# Design review: an antibody Fv against Fusobacteriia acylphosphatase

Target, acylphosphatase from Fusobacteriia (residues unprefixed): MTKKYIVYGRVQGVGFRYFVQELAKKLKFNGRVKNLFDGSVEVVIDSSRHEEILKEIKKGNFFSHVDEIKEIETLETTYEDFKVLY

Starting Fv (heavy chain H:, light chain L:, each numbered sequentially): VH: QVQLVQSGAEVKKPGSSVKVSCKASGGSISDHYTSWVRQAPGQGLEWMGGIIPSYDAANYAQKFQGRVTITADESTSTAYMELSSLRSEDTAVYYCAREATLDIGGVLNDDLGLGIWGQGTTVTVSS VL: QSALTQPASVSASPGQSITISCTGTSSDVGYFNNVSWYQQHPGKAPKLLIFDDSIRPSGVSHRFSGSKSGNTASLTISGLQAEDEADYYCASGPDPFAKVFGTGTKVTVL

Co-folded model of the target and the binder:
Amino acid sequence: MTKKYIVYGRVQGVGFRYFVQELAKKLKFNGRVKNLFDGSVEVVIDSSRHEEILKEIKKGNFFSHVDEIKEIETLETTYEDFKVLY
Amino acid sequence: QVQLVQSGAEVKKPGSSVKVSCKASGGSISDHYTSWVRQAPGQGLEWMGGIIPSYDAANYAQKFQGRVTITADESTSTAYMELSSLRSEDTAVYYCAREATLDIGGVLNDDLGLGIWGQGTTVTVSS
Amino acid sequence: QSALTQPASVSASPGQSITISCTGTSSDVGYFNNVSWYQQHPGKAPKLLIFDDSIRPSGVSHRFSGSKSGNTASLTISGLQAEDEADYYCASGPDPFAKVFGTGTKVTVL
Repeated sequence: MTKKYIVYGRVQGVGFRYFVQELAKKLKFNGRVKNLFDGSVEVVIDSSRHEEILKEIKKGNFFSHVDEIKEIETLETTYEDFKVLY
Repeated sequence: QVQLVQSGAEVKKPGSSVKVSCKASGGSISDHYTSWVRQAPGQGLEWMGGIIPSYDAANYAQKFQGRVTITADESTSTAYMELSSLRSEDTAVYYCAREATLDIGGVLNDDLGLGIWGQGTTVTVSS
Repeated sequence: QSALTQPASVSASPGQSITISCTGTSSDVGYFNNVSWYQQHPGKAPKLLIFDDSIRPSGVSHRFSGSKSGNTASLTISGLQAEDEADYYCASGPDPFAKVFGTGTKVTVL
């Protein structure tokens, strides 16, 4: 099941997209991650373990701080890898 | 474009400390990661640590944990690296380096590698 | 941490192509490495050539290209020129801030 989320906080310019990419390697999920113009980060997760993954995303990396994660929609798209988008 | 200008060469005795400065011009340092990288004579590059000044926190390579302190002064756009308990093996050129900012409609980018480097500061540790 | 492994030296004649490998340890998972490559001439600071495995910054010659497969990244220099004689370093890590540098490769233009 593929879902789109928006992550708010200090999440741009702090290595956060690469932190999520590393989570994708460790937790073995697919999807996309992208910086948005309002300073937030869009994360698309294709997995059966959304709650577990969101708990880890909420922790953030050393320089980041996650304030809020909003679930936006469920998508029909499936992914075969995880990529950072620009 | 941002330029990084480092303090001058230093000659130090074993057991002392050195503090190297890295002044940025042409932009703010506050929201940007500044790295410190050293290179011993005839050797490769070695990452030491870095800082994002607005977060008021630094991270360090495990090898240097406890001996290195990285700080910044946003009012002067200057980052600092202080290395204590110097040994002859600390003889090296010390660089500050920073990601090149890619401004795509106000989106911060943190995946450009170390695109901007200072000129280097030679630190010689001898008795 | 341990350094990434590079060949100590590579040489070729002007106009030829060379490839420099950069190999992580068994603990590195090369799935989404953000590999960068740096050129360093004697007495000068390093210069960024490639980031995010294969992206060239503005102002870097298209003769430089990067690729990655598994736990090995490669820098290719095509149309080798005299000014390409320098030391070359890869850097990698899952965190764009906590980098591990390669052992370095001296390129000699014959």

All structures and binding outcomes here are computed predictions, not measurements.

## Candidate 1

The edits are H:Tyr33Phe/H:Ser54Asn/H:Asp111Asn/L:Tyr31Asp. In the parent sequence, H:Tyr33 contacts Phe63, H:Ser54 hydrogen-bonds to Arg10, H:Asp111 salt-bridges Arg17, and L:Tyr31 grazes Lys25.

The predicted binding call is a loss. No reliable complex emerges, possibly because asparagine cannot balance the charge on Arg17, though no edit is isolated.

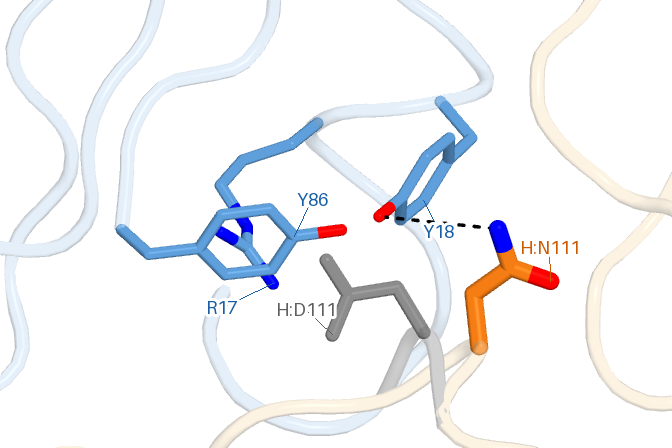
H:Asp111Asn beside Arg17, Tyr18 and Tyr86, with the old side chain gray, the new one orange and target residues blue. Each close-up shows one of several predicted models, with close polar atoms joined by dashes; some don't hold up in repeat predictions, and the text doesn't count them.

## Candidate 2

H:Leu108Met/L:Phe32Gln replaces a leucine lying against Gln12 and Gly13 and a ring resting on Lys25.

Against the target, the pair makes for a worse predicted binder. Its placement is uncertain; a more flexible methionine and a polar glutamine may pack less well.

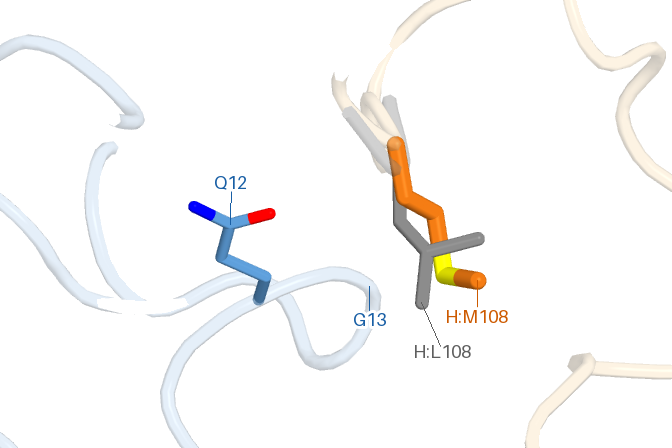
H:Leu108Met beside Gln12 and Gly13.

## Candidate 3

H:Ile52Phe/H:Tyr55Asn changes neighbours of Phe63. H:Ile52 also touches Val14, and H:Tyr55 touches Arg10.

Here is the call: predicted binding is down. The model finds no dependable pose. Phenylalanine may fit poorly, or asparagine may offer this hydrophobic patch too little nonpolar surface.

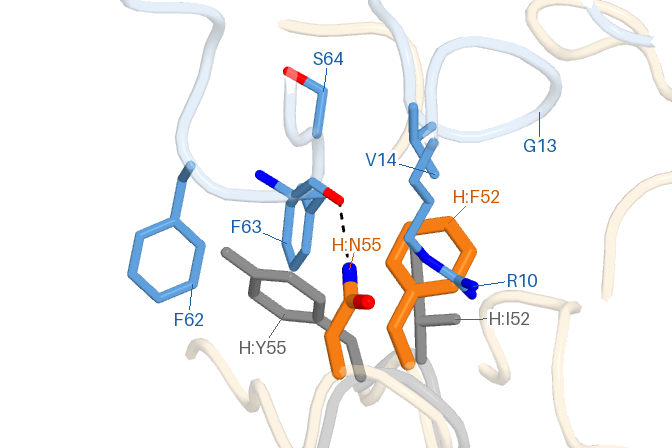
H:Ile52Phe/H:Tyr55Asn near Arg10, Val14, Phe62 and Phe63.

## Candidate 4

The edits are H:Ile52Gly/H:Tyr55Trp/H:Gly105Leu/H:Asp111Met. The first two positions contact Phe63, H:Gly105 brushes Phe37, and H:Asp111 pairs with Arg17.

Under this variant, interaction is expected to be disfavoured. New contacts cannot be assigned, but losing either the isoleucine's packing or the aspartate's charge is a plausible cost.

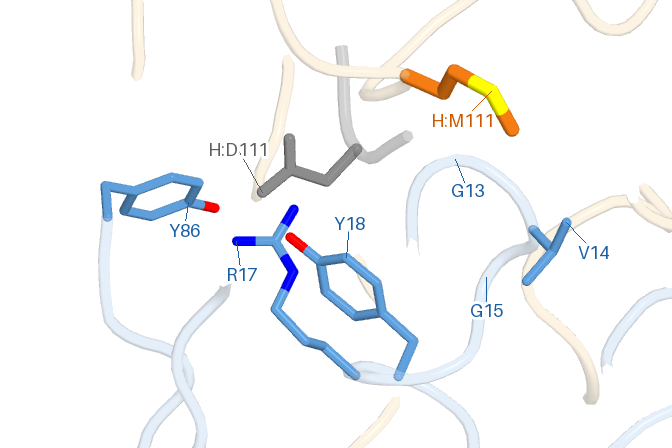
H:Asp111Met overlaid on the parent pose near Gly15, Arg17, Tyr18 and Tyr86.

## Candidate 5

H:Val107Tyr/L:Phe97Ser alters a valine against Asn35 and Phe37 and a ring covering Val14, Gly15 and Phe63.

If tested, it is predicted to come out behind the parent sequence, still the starting design. No convincing complex forms. Serine probably leaves the hydrophobic patch uncovered, and tyrosine may be too bulky for the valine's site.

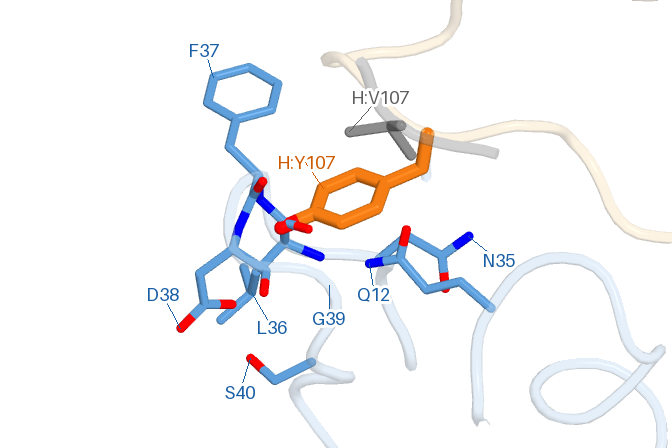
H:Val107Tyr overlaid on the parent pose near Asn35, Leu36 and Phe37.

## Candidate 6

The edits are H:Ile29Phe/H:Tyr55Leu/H:Ala57Met/L:Gly30Asp. In CDR-H2, H:Tyr55 contacts Arg10 and Phe63, and H:Ala57 contacts Phe62. The other two residues make no consistent target contact.

The predicted binding call is a large gain, and this becomes the parent sequence. H:Leu55 keeps the tyrosine's partners, H:Met57 reaches both Phe62 and Phe63, and H:Phe29 and L:Asp30 stay off the interface. Better coverage of the aromatic pair may explain the gain, though the four edits cannot be separated.

Elsewhere, H:Leu108 gains a backbone hydrogen bond with Gly13, H:Leu112 meets Tyr86, and L:Asn33 meets Tyr18. Lost are H:Asp110's packing against Gly15, H:Asp111's salt bridge to Arg17 and L:Asp52's hydrogen bond to Tyr86.

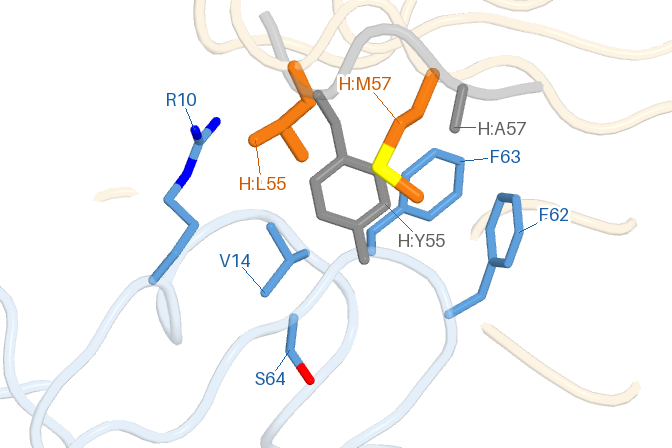
H:Tyr55Leu/H:Ala57Met near Arg10, Phe62 and Phe63.

## Candidate 7

H:Gly106Met/L:Gly93Ile adds side chains to both CDR3 loops. H:Gly106 skims Gln12, Leu36 and Phe37, while the L:Gly93 backbone hydrogen-bonds to Tyr18.

Against the target, this makes for a far worse predicted binder, with no trustworthy pose. The loops may need glycine's small size or backbone freedom at one or both sites.

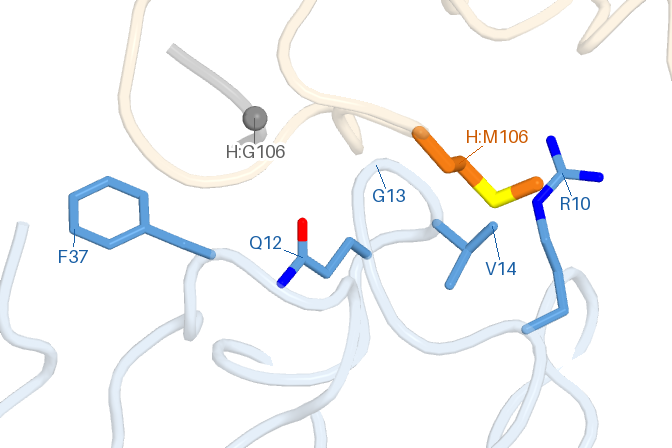
H:Gly106Met overlaid on the parent pose near Gln12, Gly13 and Phe37.

## Candidate 8

H:Leu55Asp/L:Phe97Gln replaces a leucine against Arg10 and Phe63 and the ring over Val14, Gly15 and Phe63.

Here the call is that predicted binding is sharply down. Aspartate could in principle pair with Arg10, but no reliable complex supports that. Polar groups probably suit the surface around Phe63 poorly.

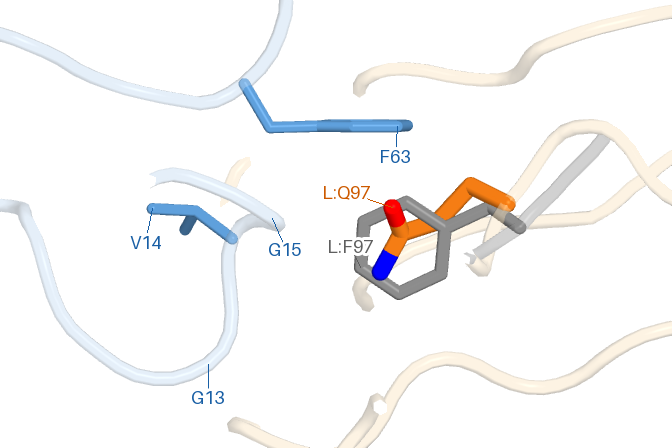
L:Phe97Gln overlaid on the parent pose near Val14, Gly15 and Phe63.

## Candidate 9

H:Ile52Phe/H:Leu55Tyr/L:Asp30Gly/L:Pro94Ala includes two reversions to starting residues. Both heavy-chain positions contact Phe63, L:Asp30 has no steady partner, and the L:Pro94 backbone hydrogen-bonds to Tyr18.

Under this variant, modelled interaction is strongly disfavoured. The pose is unresolved. Two rings may crowd CDR-H2, or losing proline may loosen CDR-L3.

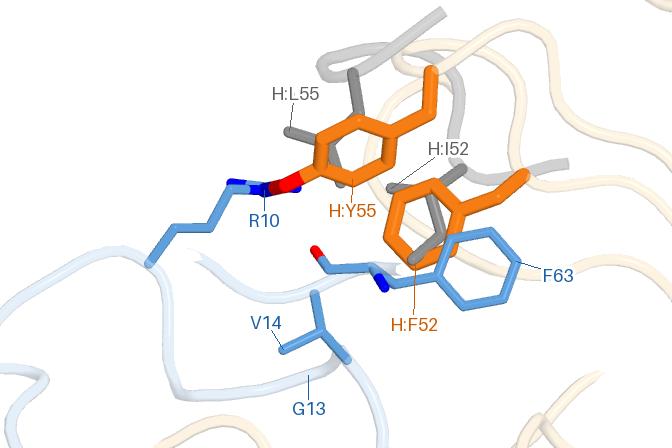
H:Ile52Phe/H:Leu55Tyr near Arg10, Gly13, Val14 and Phe63.

## Candidate 10

H:Glu99Thr/H:Asp103Glu changes two CDR-H3 residues, neither in steady contact with the target.

If tested, it is expected to come out ahead, and it becomes the parent sequence. Neither new residue engages the target. H:Asn59 gains packing with Phe62, H:Asn109 with Tyr86, and H:Asp111 with Gly13. Meanwhile H:Asp31 and H:Ser54 lose their polar links to Arg10, and H:Ile52 leaves Val14. These contacts do not clearly explain the gain; a change in loop shape is possible.

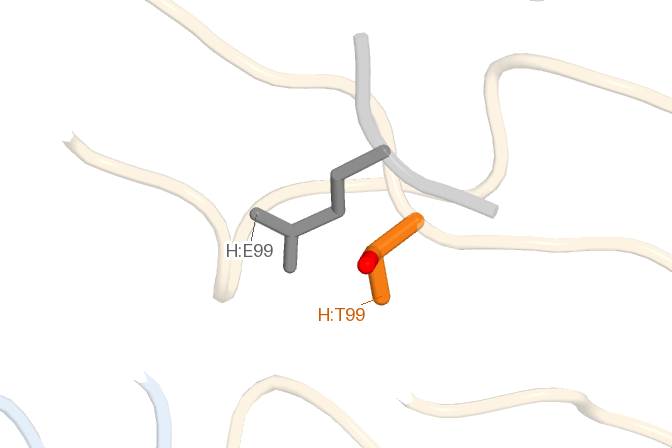
H:Glu99Thr, with no target residue close enough to draw.

## Candidate 11

The edits are L:Val29Ala/L:Asp52Leu. L:Val29 grazes Lys25, while L:Asp52 lies against Tyr86 and, in the current parent sequence, again hydrogen-bonds to it.

The predicted binding call is a large loss, without a credible pose. Leucine's side chain cannot accept that hydrogen bond, which may be the cost, although alanine could also unsettle CDR-L1.

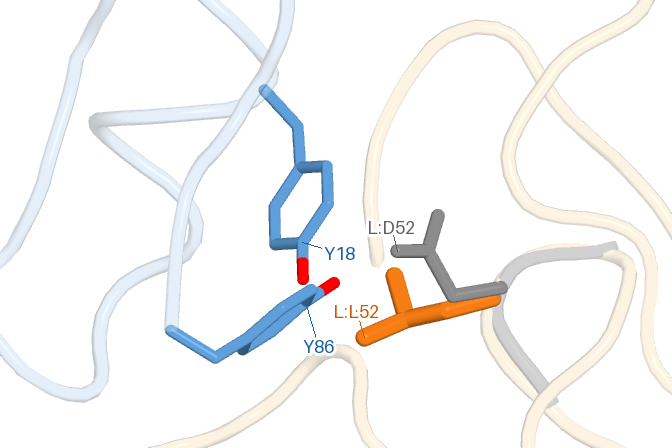
L:Asp52Leu overlaid on the parent pose near Tyr18 and Tyr86.

## Candidate 12

H:Val107Tyr/H:Asn109Gln enlarges two CDR-H3 residues. The valine contacts Asn35, Leu36 and Phe37; the asparagine hydrogen-bonds to Arg17 and Asn35 and touches Tyr86.

Against the target, this makes for a worse predicted binder. H:Tyr107 retains only Phe37, and H:Gln109 keeps Arg17 and Tyr86 but loses Asn35. The shorter side chains seem to fit the Asn35 strand better.

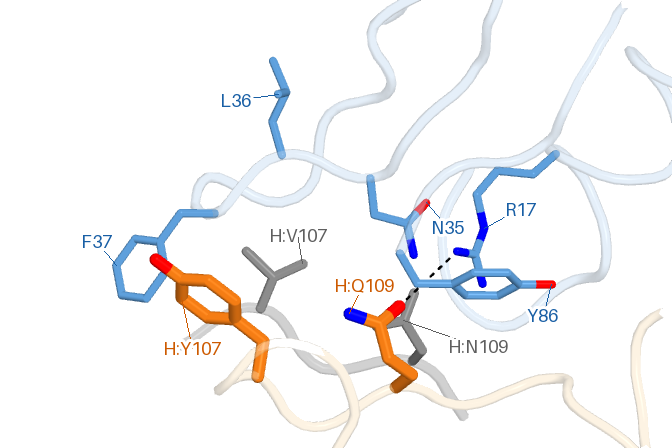
H:Val107Tyr/H:Asn109Gln near Arg17, Asn35, Leu36, Phe37 and Tyr86.

## Candidate 13

The edits are H:Ile52Lys/H:Asn59Asp/H:Asp111Glu/L:Pro94Leu. H:Ile52 contacts Phe63, H:Asn59 contacts Phe62 and Phe63, and L:Pro94 now brushes Glu22. H:Asp111 sits against Gly13, hydrogen-bonds to the Gly15 backbone and again salt-bridges Arg17.

Here is the call: predicted binding is far down. Yet H:Lys52 adds a hydrogen bond to Gly13, H:Glu111 keeps Arg17 while bonding to the backbone from Gly13 to Gly15, and L:Leu94 packs against Glu22. H:Asp59, however, hardly reaches the aromatic pair. Weaker packing there, and new charges beside a hydrophobic surface, may outweigh the added bonds.

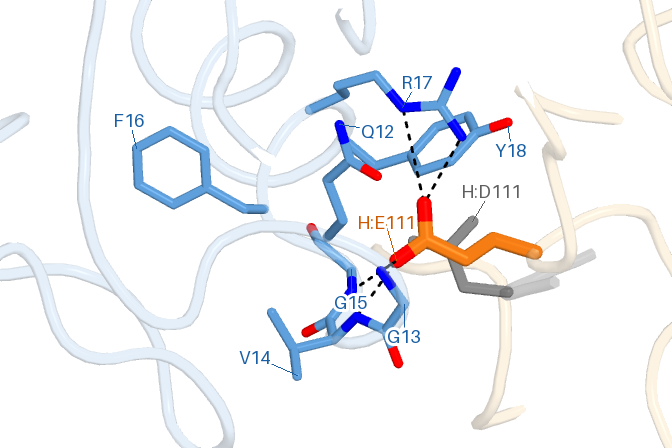
H:Asp111Glu near Gly13, Val14, Gly15, Arg17 and Tyr18.

## Candidate 14

The edits are H:Ile52Phe/H:Leu55Tyr/L:Asn34Ala/L:Lys99Thr. Both heavy-chain residues contact Phe63, and H:Leu55 also meets Arg10. L:Asn34 touches Tyr18, while L:Lys99 has no steady partner.

Under this variant, interaction is predicted to be strongly disfavoured. H:Phe52 spreads onto Gly13 and Val14, H:Tyr55 trades Phe63 for Val14, and the light-chain positions keep their contact pattern. As in candidate 9, the rings may compete for space, though other edits accompany them both times.

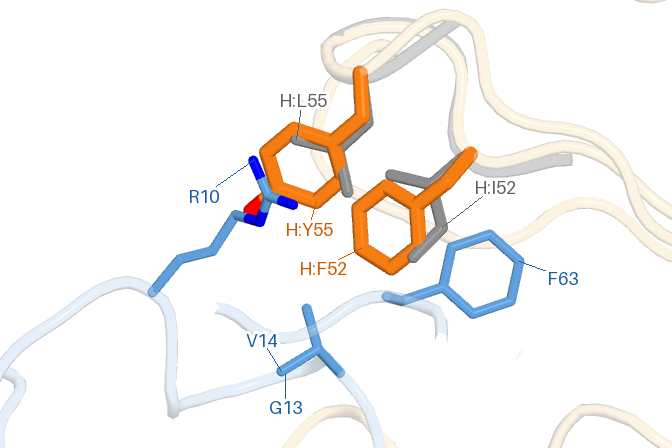
H:Ile52Phe/H:Leu55Tyr beside Arg10, Gly13, Val14 and Phe63.

## Candidate 15

The edits are H:Thr34Ile/H:Asp110Ser. H:Thr34 makes no consistent target contact. H:Asp110, paired with Arg17 in the starting design, now only grazes Gly13.

If tested, it is predicted to finish ahead of the parent sequence, and both edits are kept. H:Ile34 stays off the interface and H:Ser110 still only grazes Gly13, so contacts do not explain the gain. Removing a charge with no target partner, or improving internal packing, might contribute.

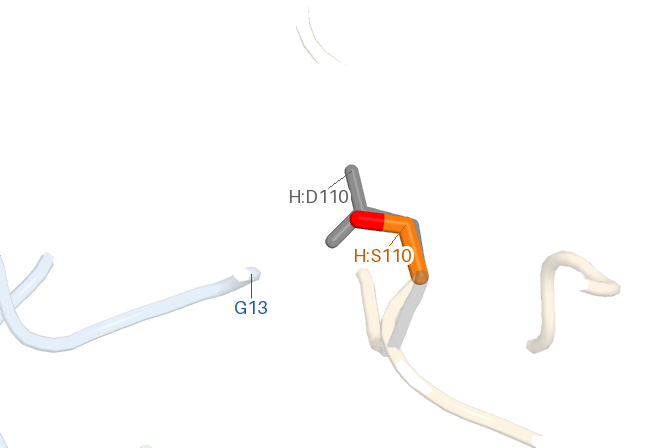
H:Asp110Ser beside Gly13.

## The resulting design and what the target wants

Candidate 15 is the best overall, with predicted binding far better than the start. It carries H:Ile29Phe/H:Thr34Ile/H:Tyr55Leu/H:Ala57Met/H:Glu99Thr/H:Asp103Glu/H:Asp110Ser/L:Gly30Asp, and its interface is modelled with confidence.

Final sequence: VH: QVQLVQSGAEVKKPGSSVKVSCKASGGSFSDHYISWVRQAPGQGLEWMGGIIPSLDMANYAQKFQGRVTITADESTSTAYMELSSLRSEDTAVYYCARTATLEIGGVLNSDLGLGIWGQGTTVTVSS VL: QSALTQPASVSASPGQSITISCTGTSSDVDYFNNVSWYQQHPGKAPKLLIFDDSIRPSGVSHRFSGSKSGNTASLTISGLQAEDEADYYCASGPDPFAKVFGTGTKVTVL

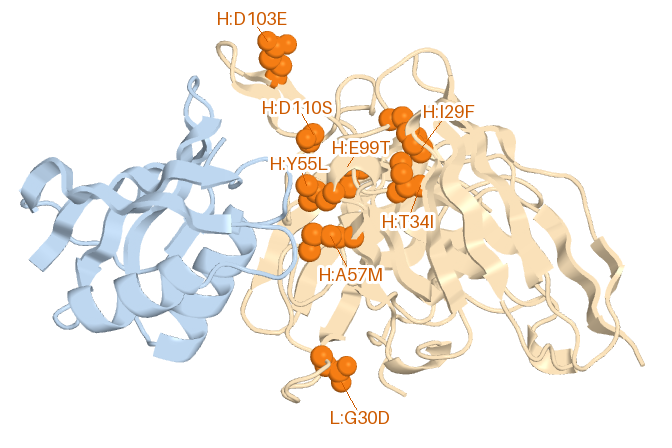
The final complex, with the target pale blue, the binder pale orange and side chains that differ from the start as orange spheres.

The predictions favour a largely hydrophobic cover over Val14, Phe62 and Phe63: aliphatic H:Ile52, H:Leu55 and H:Met57, aromatic H:Tyr33 and L:Phe97, and neutral H:Asn59. In CDR-H3 they favour compact H:Val107 against Asn35 through Phe37, the short amide H:Asn109 linking Arg17 and Asn35, and acidic H:Asp111 beside Arg17 and the Gly15 backbone.

Tyr86 takes a hydrogen bond with L:Asp52 and aliphatic packing from H:Ile104, H:Leu112 and L:Ile55. L:Asn34 and L:Pro96 rest against Tyr18, while L:Asn33 hydrogen-bonds to Glu22 and Lys25.

Because every candidate combines edits, preferences at single positions remain inferences. With that limit, the predictions favour avoiding new charges around Phe63, paired rings at H:52 and H:55, polar replacements for L:Phe97 and a nonpolar replacement for L:Asp52. They also lean against extra bulk at H:Gly106, H:Val107, H:Asn109 and L:Gly93.